Nanobody substitutions against a Francisella tularensis sensor histidine kinase

The surface covered by the binder is mostly helical, with a short stretch of loop, and mixes hydrophobic side chains with small and polar ones. It belongs to a sensor histidine kinase from Francisella tularensis, and the binder is a nanobody (VHH). All structures and binding outcomes described here are computed, not measured.

The target sequence, possibly a single domain of the protein, is: LQKSMLSSVSHDLKTPLASILGALSSIKSYKDSFNPEQQVEILDLALTESKRLDSYIDNIIQMIKVDSGKLSLNIQNVNSNFFLT

The starting nanobody is: QVQLQESGGGLVQAGGSLRLSCAASAANFIIVHMGWYRQAPGKERAAAAAAFESGLTIAADSVKGRFTISRDNAKNTVYLQMNSLKPEDTAVYYCAAIAASDDDFEYWGQGTQVTVSS

This is the structural model for those sequences.
Amino acid sequence: LQKSMLSSVSHDLKTPLASILGALSSIKSYKDSFNPEQQVEILDLALTESKRLDSYIDNIIQMIKVDSGKLSLNIQNVNSNFFLT
Amino acid sequence: QVQLQESGGGLVQAGGSLRLSCAASAANFIIVHMGWYRQAPGKERAAAAAAFESGLTIAADSVKGRFTISRDNAKNTVYLQMNSLKPEDTAVYYCAAIAASDDDFEYWGQGTQVTVSS
């Protein structure tokens, strides 16, 4: 369960990160092959993906807070509840 | 890992056309960037065209209007349509890709020779 969640989180973070790295690597390695307008287009892609990554991080933090609250609630319901388990 | 397979190179007369293909064999990875780079004899490798997963495509000024890059994300395949070929387009053309991967995120093909004769 925790392993599956960490794998999904890792994938969701690595995709926009790879896009950012690809954009920046293209500019660094081959800057003379692309004109300034094209370089700005590639930089805009990296910026957009950076904002997407920031949003993914916010969602992950919120998901951790919700799961921690749900787990605490489930434990309290079982312990203080009517179940004889 | 990601493996890239180029095809479509060869010998063509000036003014002719070729279409290069590059397929990525990596079904469990997302390919976020694919591009074509070329290296002429005695020169540094230079970008010719790039296609991003977002749909953005870019071509170097030296080939703009003559080369068109396109990408089929479902097949992880990029194509380079090369028209109005000139002898100065003679080079080894390399496919390159960036993928989400734990080990490496940048991958290169072995290259395909394009020779344009006058």

Residues are numbered sequentially along each chain, without an antibody numbering scheme. Substitutions are always in the binder. Each trial is built on and compared with the reference, the best design so far. Initially this is the starting nanobody, which has no reliable pose and hence no assignable contacts.

Trial 1 enlarges a CDR3 side chain with A100I. Predicted binding is essentially unchanged, and the pose remains uncertain.

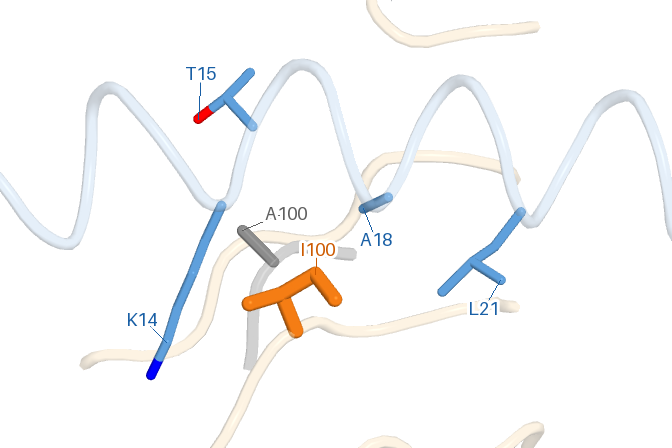
A100I beside target K14, T15, A18 and L21, with the old side chain gray, the new one orange and target residues blue. Dashes in these pictures mark polar contacts in a single prediction; some don't hold up in repeat predictions, and the text doesn't count them.

Trial 2 places an aromatic ring in CDR2 through S54F. This too leaves predicted binding about level, with no dependable pose.

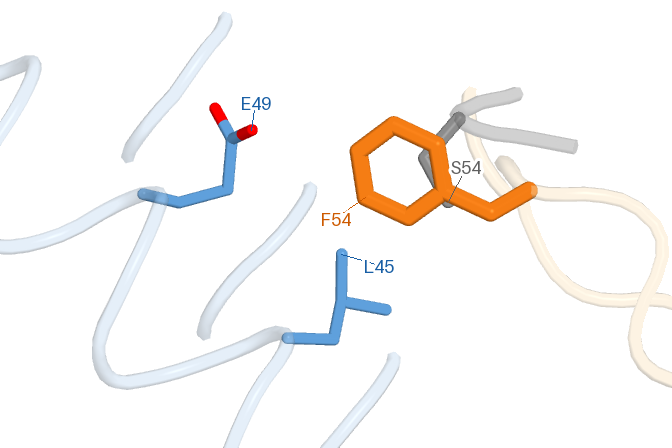
S54F with target L45 and E49.

In trial 3, I98V shortens one CDR3 side chain and D102A removes the charge of another. Neither a gain nor a loss is predicted. V98 rests against target A18 and the backbone of A102 hydrogen bonds to target K14, but these contacts bring no evident advantage, and the pair is not kept.

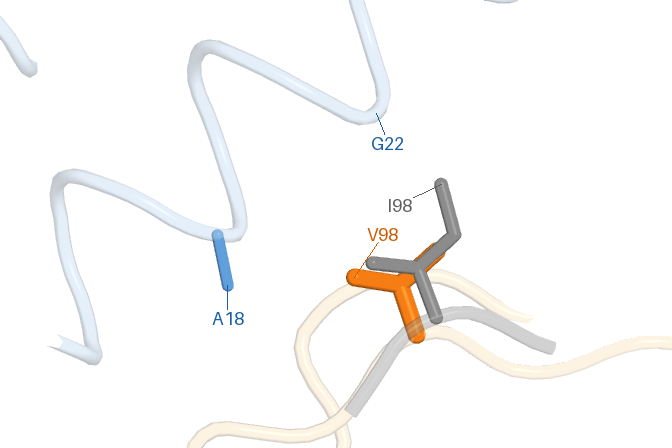
I98V with target A18 and G22.

Trial 4, F105Y, adds a hydroxyl to a CDR3 ring. It makes little difference to predicted binding, and the binder's placement stays unresolved.

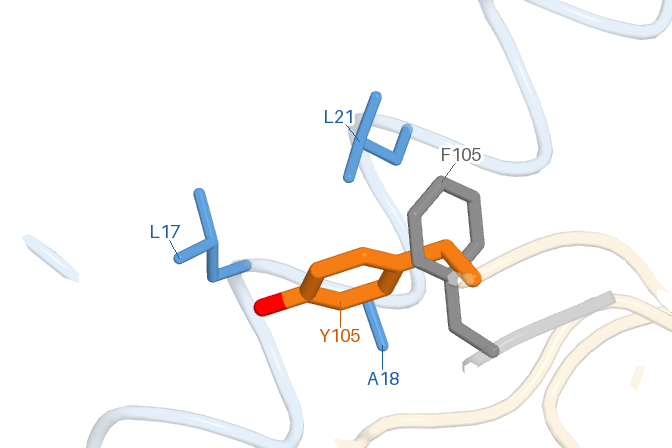
F105Y with target L17, A18 and L21.

Trial 5 combines I30Y in CDR1 with A100N in CDR3. The prediction again holds steady, without a pose to interpret.

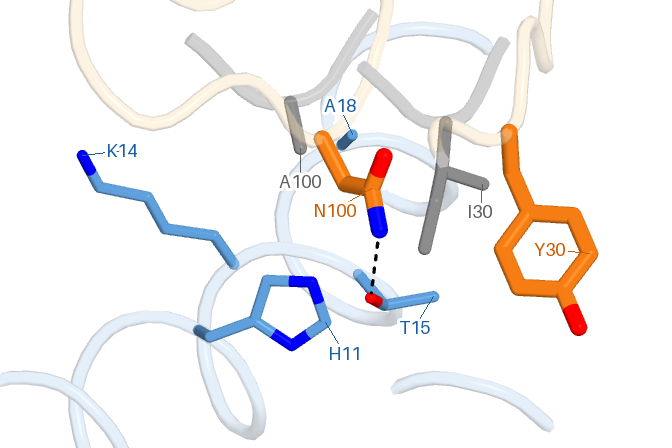
A100N and I30Y with target H11, K14, T15 and A18.

Trial 6 introduces A59V in CDR2. No appreciable change in binding is predicted. The valine only grazes target S33 and is not retained.

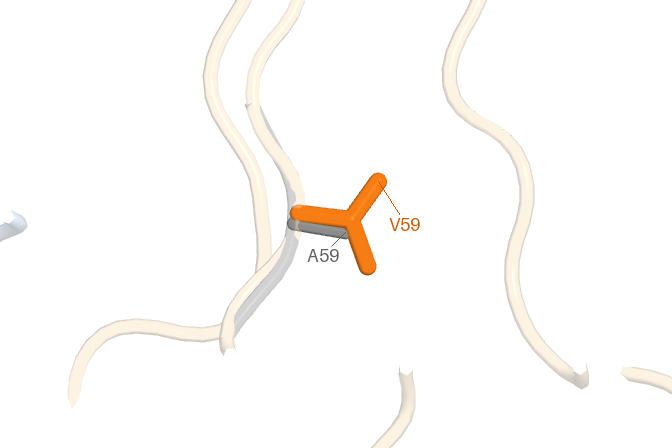
A59V, with the old binder overlaid on the new pose and no target residue near enough to be drawn.

Trial 7 exchanges a CDR2 ring for a polar amide, F52N, and a branched CDR3 side chain for a flexible one, I98M. Together they are predicted to weaken binding. With no reliable pose before or after, contacts cannot explain the loss.

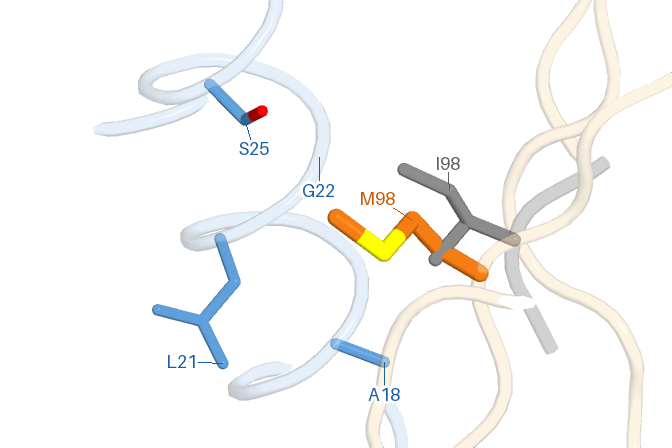
I98M with target A18, L21, G22 and S25.

Trial 8 pairs H33Q in CDR1 with E106W in CDR3, still on the starting design. The result is a predicted gain, and this design becomes the reference. The binder now has a defined pose, in which Q33 hydrogen bonds to target S26 and W106 lies against target S25. A flexible amide and a broad ring plausibly suit this serine-rich helix, one pairing with a hydroxyl and the other covering small side chains, although their contributions cannot be separated.

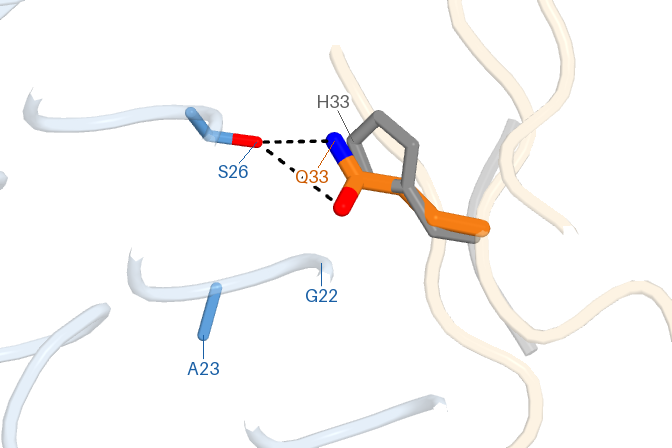
H33Q with target G22, A23 and S26.

Trial 9 makes I58W in CDR2, where the isoleucine sits against target F34 and Q38. The substitution is predicted to impair binding. The pose becomes uncertain, perhaps because the rigid indole is too large for the space that isoleucine fills.

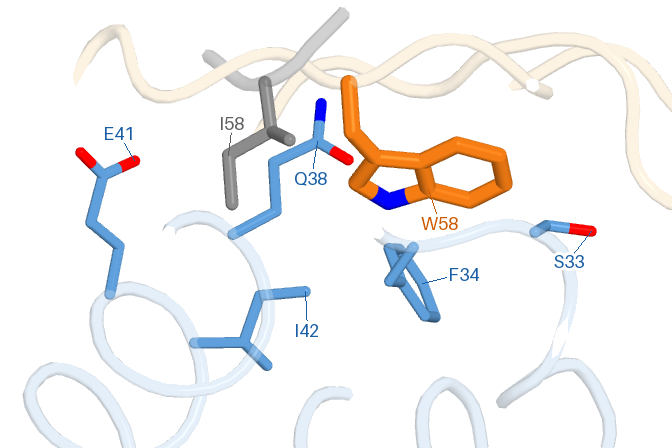
I58W with target S33, F34, Q38, E41 and I42.

Trial 10 combines L56D with A100V. In the reference, L56 brushes target E41 and L45, and A100 just reaches target A18. A loss is predicted, and no reliable pose remains. Aspartate could be repelled by E41 and would be a poor neighbour for L45, but the valine may also contribute.

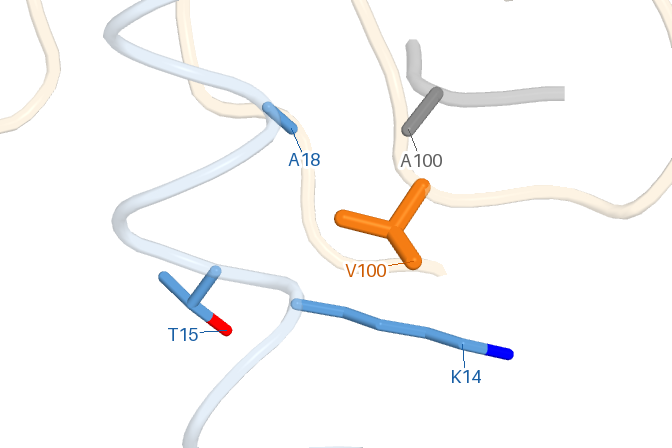
A100V with target K14, T15 and A18.

Trial 11 returns to I98V, now alone, at a position where isoleucine makes only marginal contact with target G22. It is predicted to strengthen binding greatly and is carried forward. V98 fits against G22, while elsewhere binder A60 meets target S33, and binder D61 forms a backbone-to-backbone hydrogen bond with S33 and a hydrogen bond to target N35. Glycine leaves the helix backbone exposed, so the shorter valine probably lets the whole nanobody settle more closely. The same substitution gave no net benefit in trial 3, suggesting that its value depends on the accompanying residues.

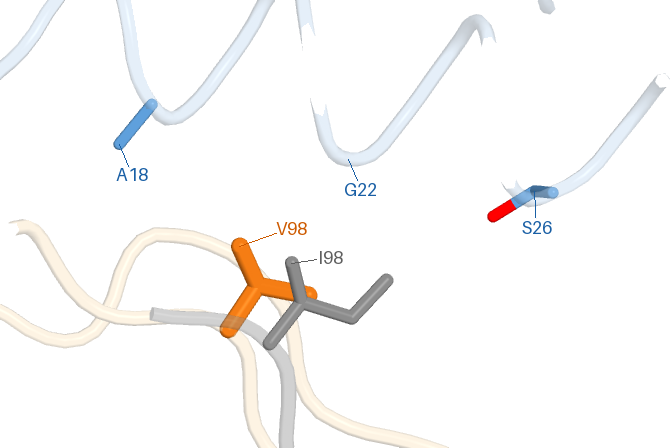
I98V with target A18, G22 and S26.

Trial 12 joins I58W to F105L. Binder I58 now contacts target F34, Q38 and I42, and F105 lies on target L21. The pair is predicted to weaken binding. W58 keeps F34 and I42 but loses Q38, while L105 touches target A18 and L21. Binder L56 gains target L45, but binder Q33 and A47 lose their packing against target G22 and F34, respectively. Given trial 9, the tryptophan is the likelier cause, possibly by displacing neighbouring parts of the interface.

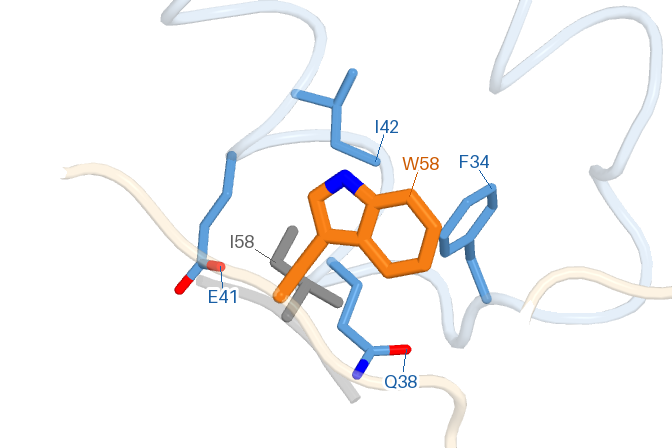
I58W with target F34, Q38, E41 and I42.

Trial 13 makes L56F and I58N, replacing a leucine that contacts target E41 and the isoleucine set among target F34, Q38 and I42. The predicted loss is large, and the pose is no longer dependable. Asparagine is probably too polar for the hydrophobic F34 and I42, though crowding by the new ring at binder position 56 cannot be excluded.

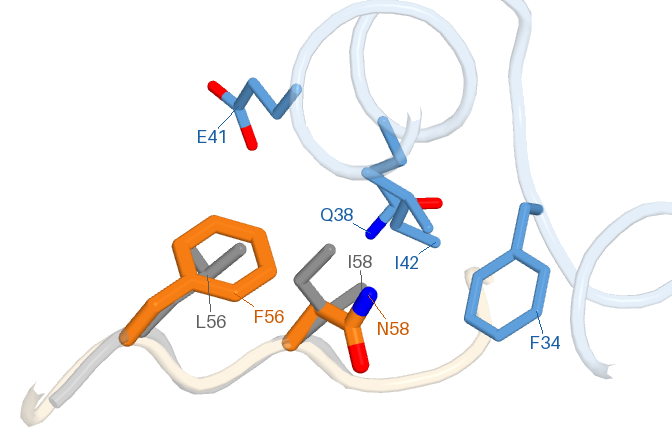
I58N and L56F with target F34, Q38, E41 and I42.

In trial 14, F52M replaces a ring lying on target I42 and L45, and A100F replaces an alanine lying against target K14. These are predicted to impair binding severely. No trustworthy pose results. Methionine may not reproduce the ring's flat hydrophobic face, or phenylalanine may not fit beside K14; the trial does not distinguish these explanations.

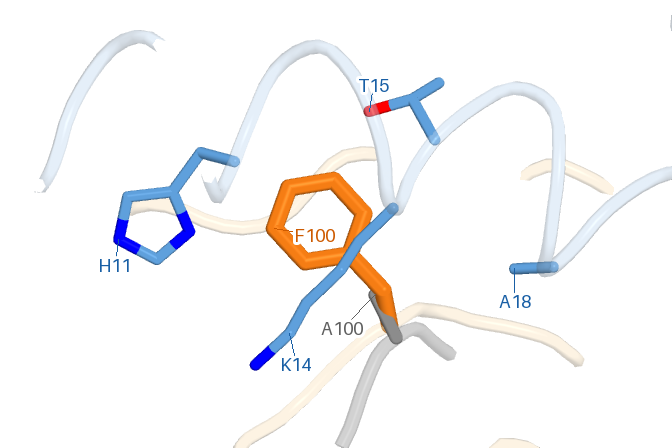
A100F with target H11, K14, T15 and A18.

Trial 15 combines S54M, at a serine that skims target L45, with F105V, at the ring on target L21. Predicted binding stays about the same, so the reference stands. M54 reaches target L45 and T48, and V105 preserves the L21 contact. Binder F52, L56 and W106 pick up target S26, L45 and G22, respectively, but the backbone bond between binder D61 and target S33 disappears. The gains and losses may simply offset each other.

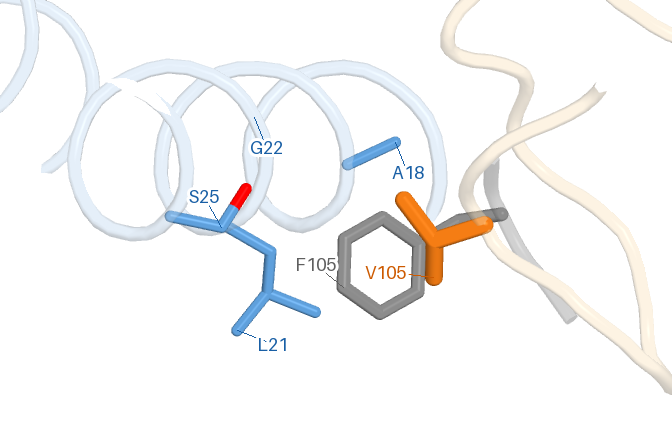
F105V with target A18, L21, G22 and S25.

Trial 16 brings together V32G in CDR1 and A100E in CDR3. The valine lies against target A18 and S19, and the alanine against target K14. The combination is predicted to improve binding and is kept. G32 only lightly touches target A18, S19 and G22, and E100 grazes target L21, with no salt bridge to K14 evident. Binder I30 gains target K14 and A18, and binder F52 gains target G22. Binder A47 loses target Y30, and both the A60 contact and the D61 backbone bond with target S33 are lost. Removing the valine side chain may let neighbouring residues approach the helix, but neither substitution is tested alone.

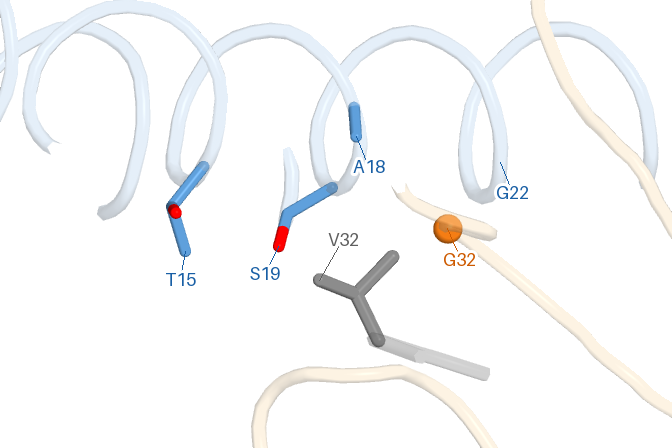
V32G with target T15, A18, S19 and G22.

This design is the best overall, carrying V32G, H33Q, I98V, A100E and E106W. It is predicted to bind far more strongly than the starting nanobody, with moderate confidence in the modelled interface.

Its sequence is: QVQLQESGGGLVQAGGSLRLSCAASAANFIIGQMGWYRQAPGKERAAAAAAFESGLTIAADSVKGRFTISRDNAKNTVYLQMNSLKPEDTAVYYCAAVAESDDDFWYWGQGTQVTVSS

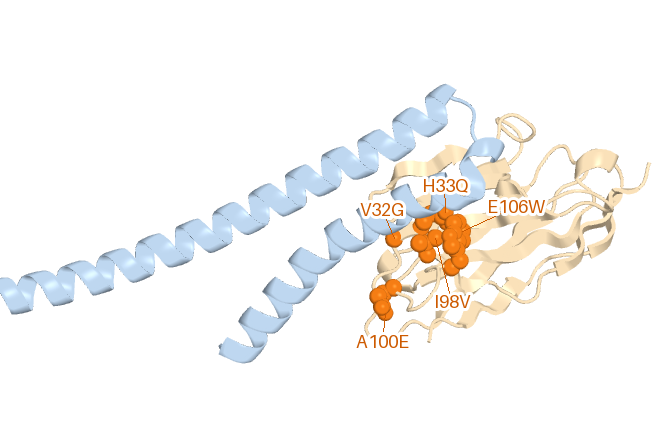
The final complex, with the target pale blue, the binder pale orange and side chains that differ from the start as orange spheres.

The predictions favor compact binder residues opposite the small target residues A18, S19 and G22. Valine at binder position 98 has the clearest support, and glycine at 32 is favored together with E100. Nearby, binder I30 covers target H11, K14, T15 and A18, and binder E53 hydrogen bonds to target S19. Further along the helix, the favored pair is an amide at binder position 33, bonded to target S26, and tryptophan at 106, which spans target S25, S26, S29 and Y30 and hydrogen bonds to S29.

The target's hydrophobic side chains appear to need nonpolar partners of matching size: binder F52 on I42 and L45, L56 on L45, I58 on F34 and I42, and F105 on L21, where valine seems tolerated alongside S54M. The framework also contributes, with binder Y37, R45 and W108 gathered around target Y30, and binder A47 and D61 hydrogen bonding to target S33 and N35, respectively.

The predictions argue most directly against tryptophan at binder position 58. Asparagine at 58, aspartate or phenylalanine at 56, replacements of F52, methionine at 98, and valine or phenylalanine at 100 also accompany predicted losses, although only in paired substitutions, so the case against each is less certain.